The target is the transcriptional regulatory protein DesR: MIEKKDISIVIADDHPMILRGLNEELMTNEYNVVGQAVNGMQALELLLTLKPDVALLDIDMPLLTGFEVVKMAKEKQIATKFILLSFHKENDYISQAKALQINGYLLKEDSFSDIENCIQRVLKNEECFSSAFEAASLESVSEDLKRIKHLTSSEKTILKLVAQQMSSNEIAETLFISIRTVEKHRSNIITKLEIENTTNALTNWAYFHRNVIKEL

The starting design is a 71-residue helical minibinder: HRSRRQKRENREIAEQIFRILKIFNGDEDDESFRKVLAKIIRIARKSDDYDRTIRELFKMFFEASVEKRRQ

This is the structural model for those sequences.
Amino acid sequence: MIEKKDISIVIADDHPMILRGLNEELMTNEYNVVGQAVNGMQALELLLTLKPDVALLDIDMPLLTGFEVVKMAKEKQIATKFILLSFHKENDYISQAKALQINGYLLKEDSFSDIENCIQRVLKNEECFSSAFEAASLESVSEDLKRIKHLTSSEKTILKLVAQQMSSNEIAETLFISIRTVEKHRSNIITKLEIENTTNALTNWAYFHRNVIKEL
Amino acid sequence: HRSRRQKRENREIAEQIFRILKIFNGDEDDESFRKVLAKIIRIARKSDDYDRTIRELFKMFFEASVEKRRQ
Repeated sequence: MIEKKDISIVIADDHPMILRGLNEELMTNEYNVVGQAVNGMQALELLLTLKPDVALLDIDMPLLTGFEVVKMAKEKQIATKFILLSFHKENDYISQAKALQINGYLLKEDSFSDIENCIQRVLKNEECFSSAFEAASLESVSEDLKRIKHLTSSEKTILKLVAQQMSSNEIAETLFISIRTVEKHRSNIITKLEIENTTNALTNWAYFHRNVIKEL
Repeated sequence: HRSRRQKRENREIAEQIFRILKIFNGDEDDESFRKVLAKIIRIARKSDDYDRTIRELFKMFFEASVEKRRQ
């Protein structure tokens, strides 16, 4: 069991007053804040050099977003647990967080008590998502991500191009394959992703998840 | 006045990018990375959209570095 004072934390937010307030709350509660950043580049450097136990990251930072910071930091396979602080409740942000295996996602309106609970949970290798998110929505996102992972390499390539709003003709030309082959791949994708087979359903689905899909 | 402060901030960010790329890529003192940093500094000093320019260039070189390592 790790004592609070031994839990190293990096915090990052582009609003100096939010950053100062969070630091003061963490220090008052005896956590070990080892670094503070006001943009994504500072955050990334601190993570790579300090390798803290926990990182509390804003999403909307200059230079690099919180998602970009996590993605890049994870290329070095650091053991840091990541918690995002956000105003965004949309499923696309949740999907990006889950796809990056981010451990926690809290809203900036959540209490410091919620932040403390999340820190303790992520250190136990548990996920911690704000209670403002519906459990059914979190489950739906998790199922979508699982289905994407089962696509073949060819199907992922097609899906990326669909997410860019390319037509079947444009995809066929880009990949040097027949339009019939493209339509076969699209049909297989619809089946595997369990998308309703209605007009434009795959295109709409792919555009909705475009930020996750582009990282495939 | 603003130009002087902005140049200092740009240089600080460029130096930070260099440190990150060096940490991520190990101890390689690659002339290619030094040329990249010099270009980033020059572009950052001329850019009206500094944040976006630096971000896109860093992402390009980061992705290229990741791809090279996987080979």

The site on DesR includes a nonpolar patch made of Met41, Leu44, Leu48, Leu63, Leu64 and Met72, along with the charged Glu45, Glu68, Glu75 and Lys76. The binder lays its first and third helices across it. All structures and outcomes here come from computation, and none from experiment. Each candidate is compared with the reference, the best design up to that point.

The first candidate has leucine in place of Ile13 and methionine in place of Ile17, and its predicted binding outperforms the starting design's. On the binder's first helix, Ile13 made no steady contact, whereas leucine reaches the target's Met41 and Leu63. Position 17 rests against Met41 before and after. The added nonpolar contact is a plausible cause, though the edits arrive together. This candidate becomes the reference.

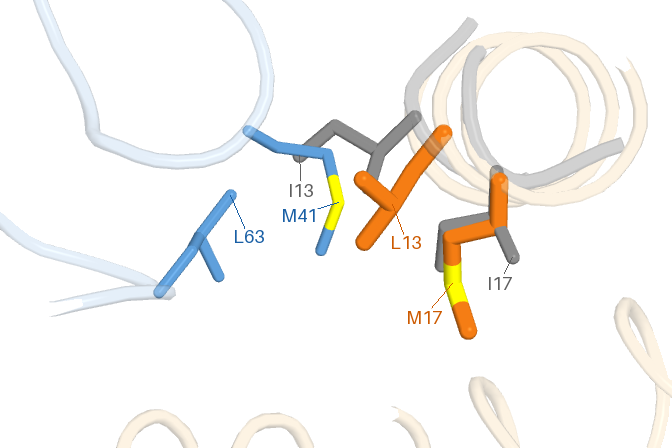
Leu13 and Met17 by the target's Met41 and Leu63, with old side chains gray, new ones orange and target residues blue. Throughout, dashed lines are the polar contacts of just the one model drawn; some don't hold up in repeat predictions, and the text doesn't count them.

With arginine in place of both Gln16 and Ile23, the design is expected to be a superior binder. Arg16 still lies against the target's Met41 and Gln42, and turns a hydrogen bond with Glu45 into a salt bridge. Arg23 keeps contact with the target's Leu48 and adds hydrogen bonds to that residue's backbone and to Thr49. Arginine's long stem and charged tip seem to suit places where nonpolar and polar surface meet. Both edits are carried forward.

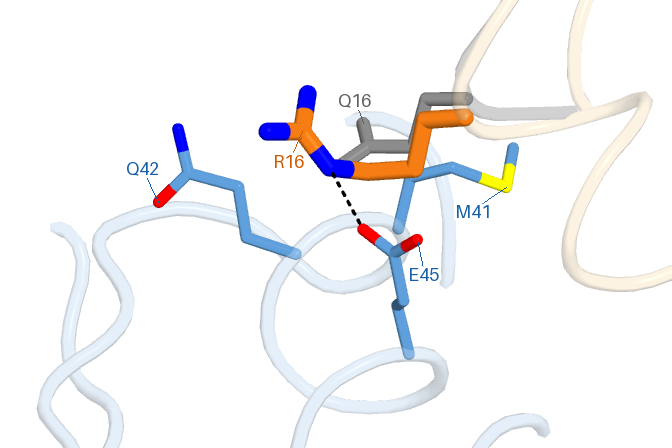
Arginine in place of Gln16, with the target's Met41, Gln42 and Glu45.

Methionine in place of Leu13, with serine in place of Arg70, gives a lower predicted affinity. Met13 touches the same target residues as leucine, but Ser70, at the end of the third helix, cannot keep the salt bridge to the target's Glu75. That loss may be the cause, and the reference stands.

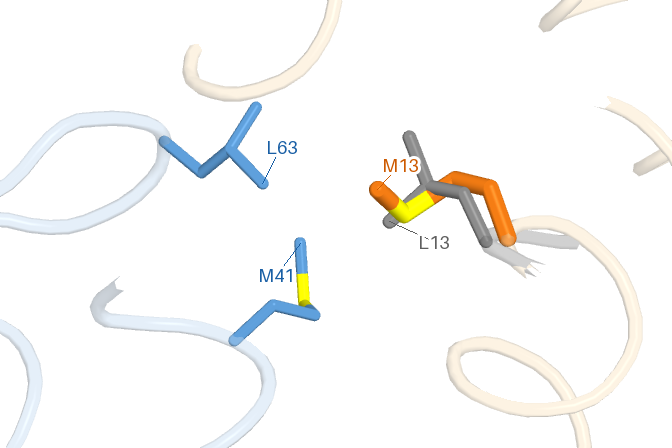
Methionine in place of Leu13, with the target's Met41 and Leu63.

A candidate with valine in place of Phe62 and lysine in place of Val66 falls far short of the reference in modelled binding. The ring of Phe62 covered the target's Met72 and Glu75, while valine only grazes Glu75. Lys66 pairs with that glutamate, but the binder's Arg70 ceases to. The candidate appears to give up packing while merely exchanging one salt bridge for another.

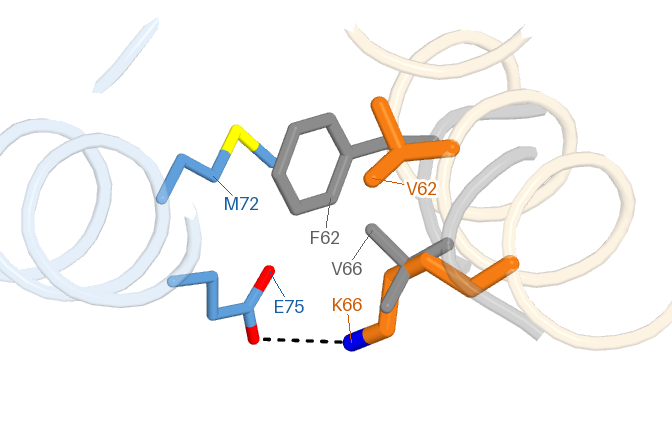
Val62 and Lys66, with the target's Met72 and Glu75.

With glutamine in place of Phe24 and methionine in place of Arg55, the prediction is a far inferior binder. Phe24 lay against the target's Leu48, Glu75 and Lys76, where glutamine offers only a hydrogen bond to Lys76. Met55 trades a salt bridge with the target's Glu68 for contact with Met41, Leu63 and Leu64. The binder shifts on the site, so new nonpolar contacts need not mean a better fit.

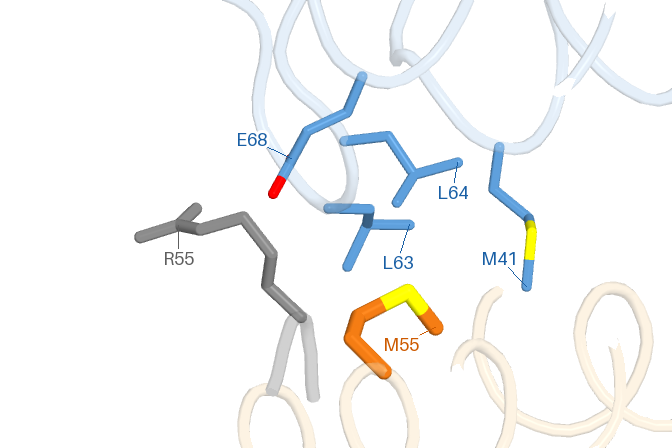
Methionine in place of Arg55, with the target's Met41, Leu63, Leu64 and Glu68.

Computed affinity is much lower with threonine in place of Leu13 and serine in place of Arg16. Thr13 loses the target's Met41 and only brushes Leu63. Ser16 hydrogen-bonds to the target's Glu45 but gives up the salt bridge and the packing on Met41 and Gln42. Both side chains are probably too short.

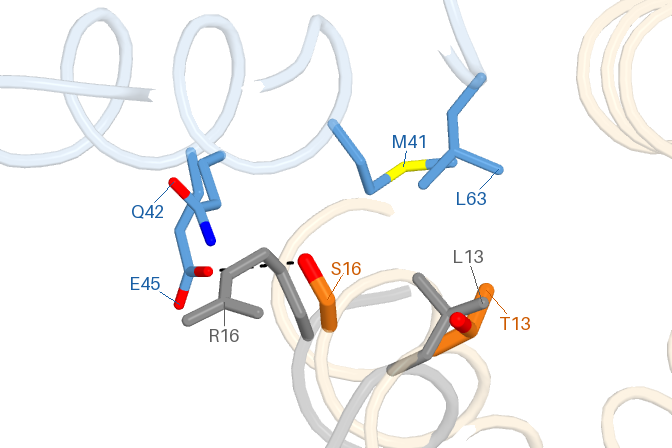
Thr13 and Ser16, with the target's Met41, Gln42, Glu45 and Leu63.

Lysine in place of Arg19, with glutamine in place of Arg69, greatly underperforms the reference in predicted binding. Lys19 keeps the salt bridge to the target's Glu45. Gln69 exchanges a hydrogen bond to the backbone of the target's Glu75 for one to Lys76. The binder's Arg23 and Phe24 each lose a contact with the target's Leu48, but these changes do not readily explain so large a drop.

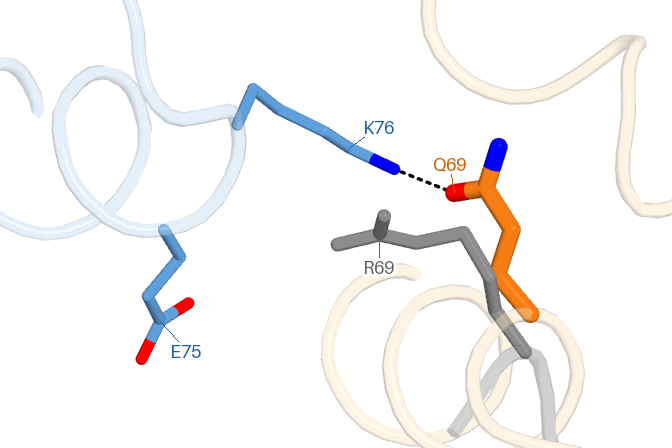
Glutamine in place of Arg69, with the target's Glu75 and Lys76.

With glutamate in place of Asp51 and arginine in place of Lys59, the design is expected to be an inferior binder. Position 51 still touches the target's Pro62. Arg59 keeps the salt bridge with the target's Glu68 but leaves Met72, and the binder's Arg55 loses its own bridge to Glu68. Preserving charge evidently does not preserve the surrounding contacts.

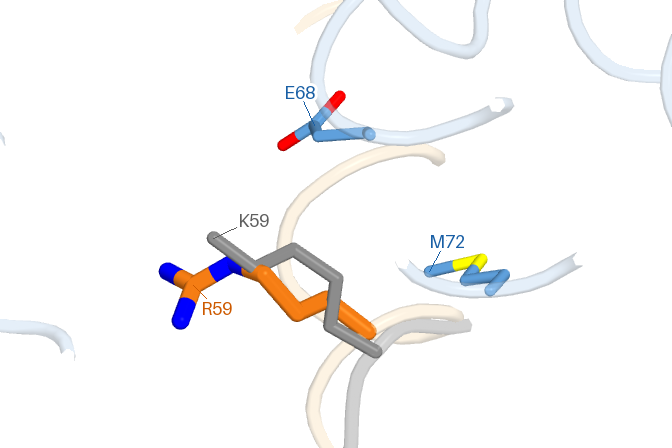
Arginine in place of Lys59, with the target's Glu68 and Met72.

Alanine in place of Leu13, with isoleucine in place of Val66, yields a much lower predicted affinity. Ile66 rests on the target's Glu75 as valine did, while Ala13 reaches neither Met41 nor Leu63. Suspicion falls on the alanine, though it is not tested alone.

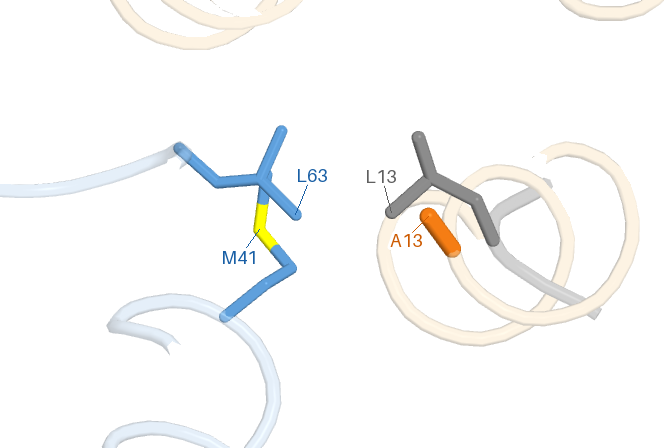
Alanine in place of Leu13, with the target's Met41 and Leu63.

With aspartate in place of Phe62, predicted binding falls far below the reference's, and no reliable bound arrangement emerges. The edit removes the ring that covered the target's Met72 and would put a negative charge near Glu75. Lost packing, which the valine candidate shares, is probably compounded by repulsion.

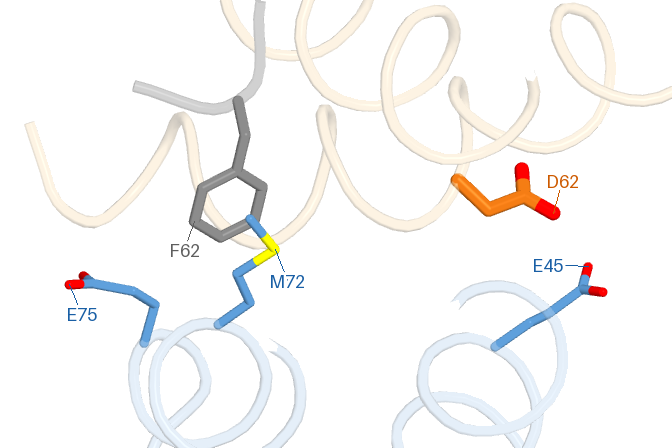
Aspartate in place of Phe62, overlaid on the reference pose, with the target's Glu45, Met72 and Glu75.

With methionine in place of Tyr50, the model gives an inferior binder. The tyrosine, on the third helix, only skims the target's Leu63, and methionine makes no steady contact. So small a change at the interface leaves the result largely unexplained.

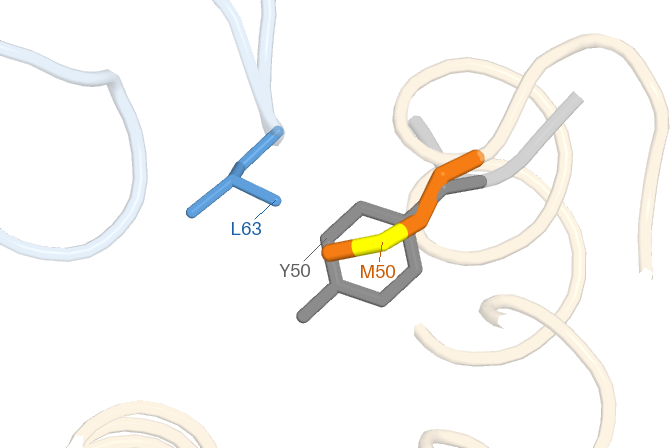
Methionine in place of Tyr50, with the target's Leu63.

Alanine in place of Arg69 raises the predicted affinity. Arg69 hydrogen-bonded to the backbone of the target's Glu75 but held its positive charge close to Lys76, and alanine does neither. Meanwhile the binder's Arg55 gains the target's Thr65, and its Lys59 switches from Glu68 to Glu215. Relief of repulsion may help, although glutamine also removed the charge and fared poorly alongside Lys19. This candidate becomes the reference.

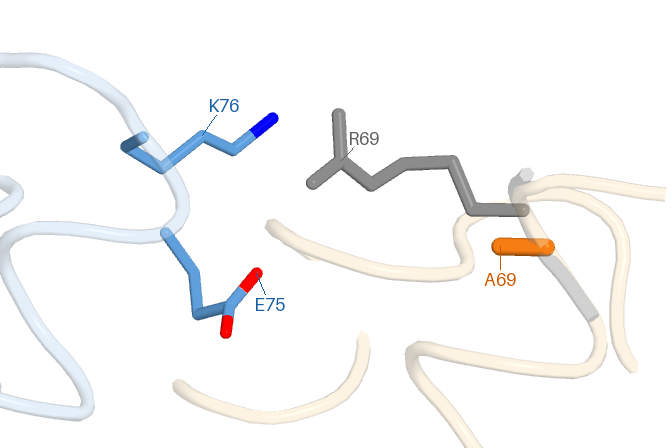
Alanine in place of Arg69, with the target's Glu75 and Lys76.

A candidate with arginine in place of Lys39 and valine in place of Ile43 underperforms the new reference in computed binding. Both positions lie on the binder's second helix and have no steady contact with DesR before or after, so any effect is presumably indirect.

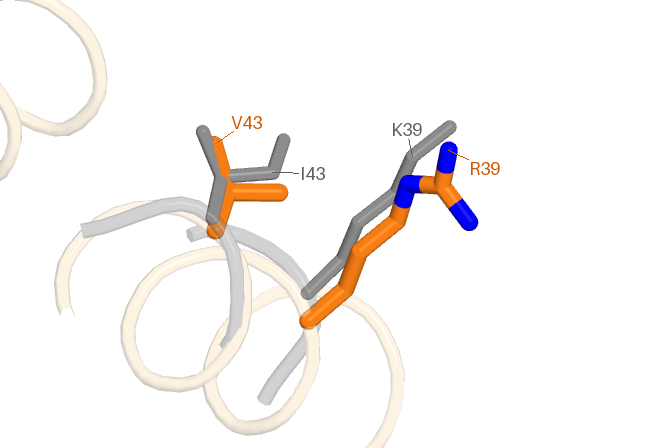
Arginine in place of Lys39 and valine in place of Ile43, with no target residue near enough to draw.

With phenylalanine in place of Arg23 and glutamate in place of Val66, a far inferior binder is predicted. Phe23 still lies against the target's Leu48 and Thr49 but cannot hydrogen-bond to the threonine. Glu66 brings a negative charge up to the target's Glu75, which valine hardly touched. Either change could be costly.

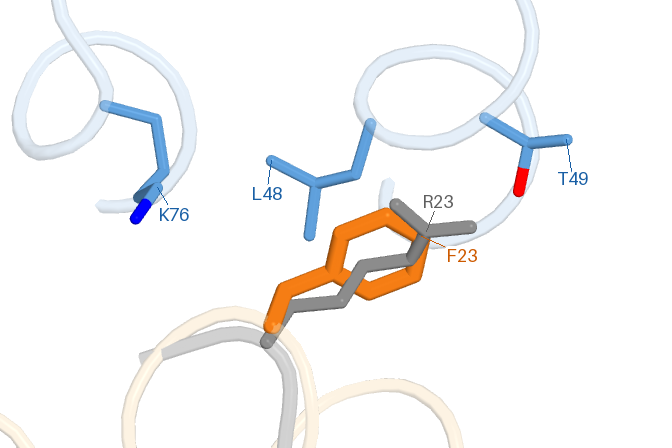
Phenylalanine in place of Arg23, with the target's Leu48, Thr49 and Lys76.

Leucine in place of Ile20 gives a much lower modelled affinity. Both isomers touch the target's Met41, Leu44 and Glu45, but with leucine the binder's Leu13 loses Met41 and its Arg16 no longer packs on Glu45. Isoleucine's branching close to the backbone may be what lets the first helix seat properly.

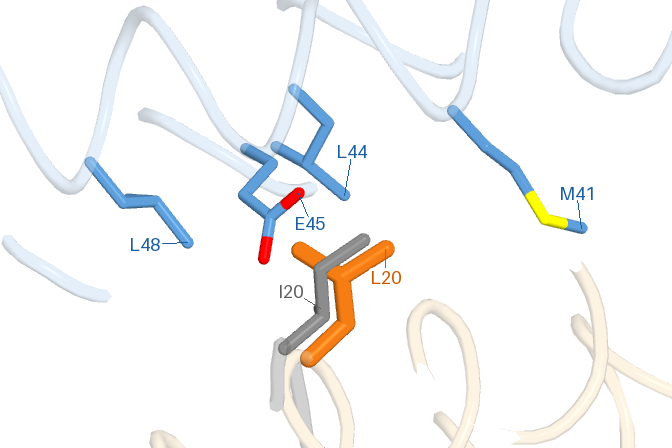
Leucine in place of Ile20, with the target's Met41, Leu44, Glu45 and Leu48.

With glutamate in place of Leu13, predicted binding trails the reference's. Glutamate loses the target's Met41 and scarcely reaches Leu63, as might be expected of a charged group beside nonpolar surface. This single edit supports the inference that leucine's packing matters here.

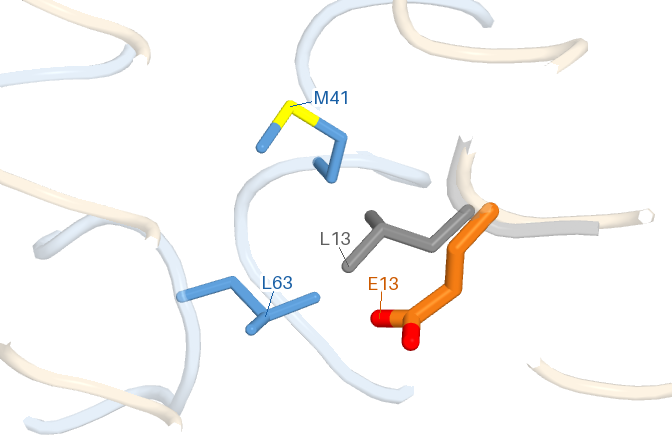
Glutamate in place of Leu13, with the target's Met41 and Leu63.

The best design overall is therefore the Ala69 candidate, which also carries Leu13, Arg16, Met17 and Arg23. Its interface is modelled with confidence, and it is predicted to bind far better than the starting design.

Its sequence is: HRSRRQKRENRELAERMFRILKRFNGDEDDESFRKVLAKIIRIARKSDDYDRTIRELFKMFFEASVEKARQ

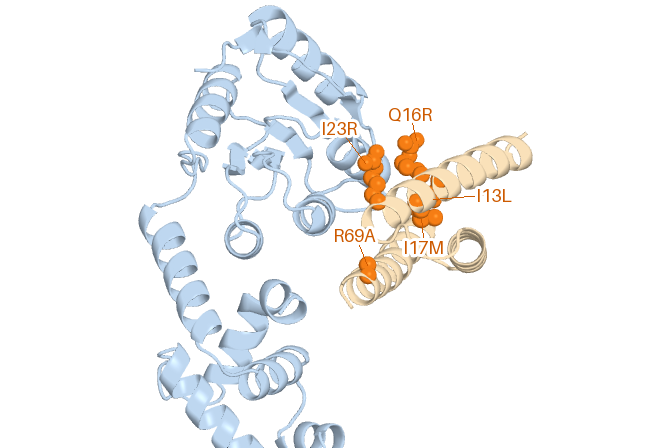
The final complex, with DesR pale blue, the binder pale orange and the side chains that differ from the start as orange spheres.

The predictions favor a binder that covers DesR's nonpolar patch with well-fitted side chains: leucine at 13 against the target's Met41 and Leu63, isoleucine at 20 against Met41 and Leu44, and phenylalanine at 62 against Met72. The binder's Met17, Phe24 and Phe58 complete this cover, though their individual contributions are not isolated. Around it, the predictions favor long basic side chains, with the binder's Arg16 and Arg19 facing the target's Glu45, Arg55 facing Glu68, Lys59 facing Glu215 and Arg70 facing Glu75, while Arg23 hydrogen-bonds to Thr49. At binder position 69, near the target's Lys76, they prefer alanine to arginine. They disfavor short or charged residues at 13 and 62, acidic side chains near the target's Glu75, and even the seemingly mild exchange of isoleucine for leucine at 20.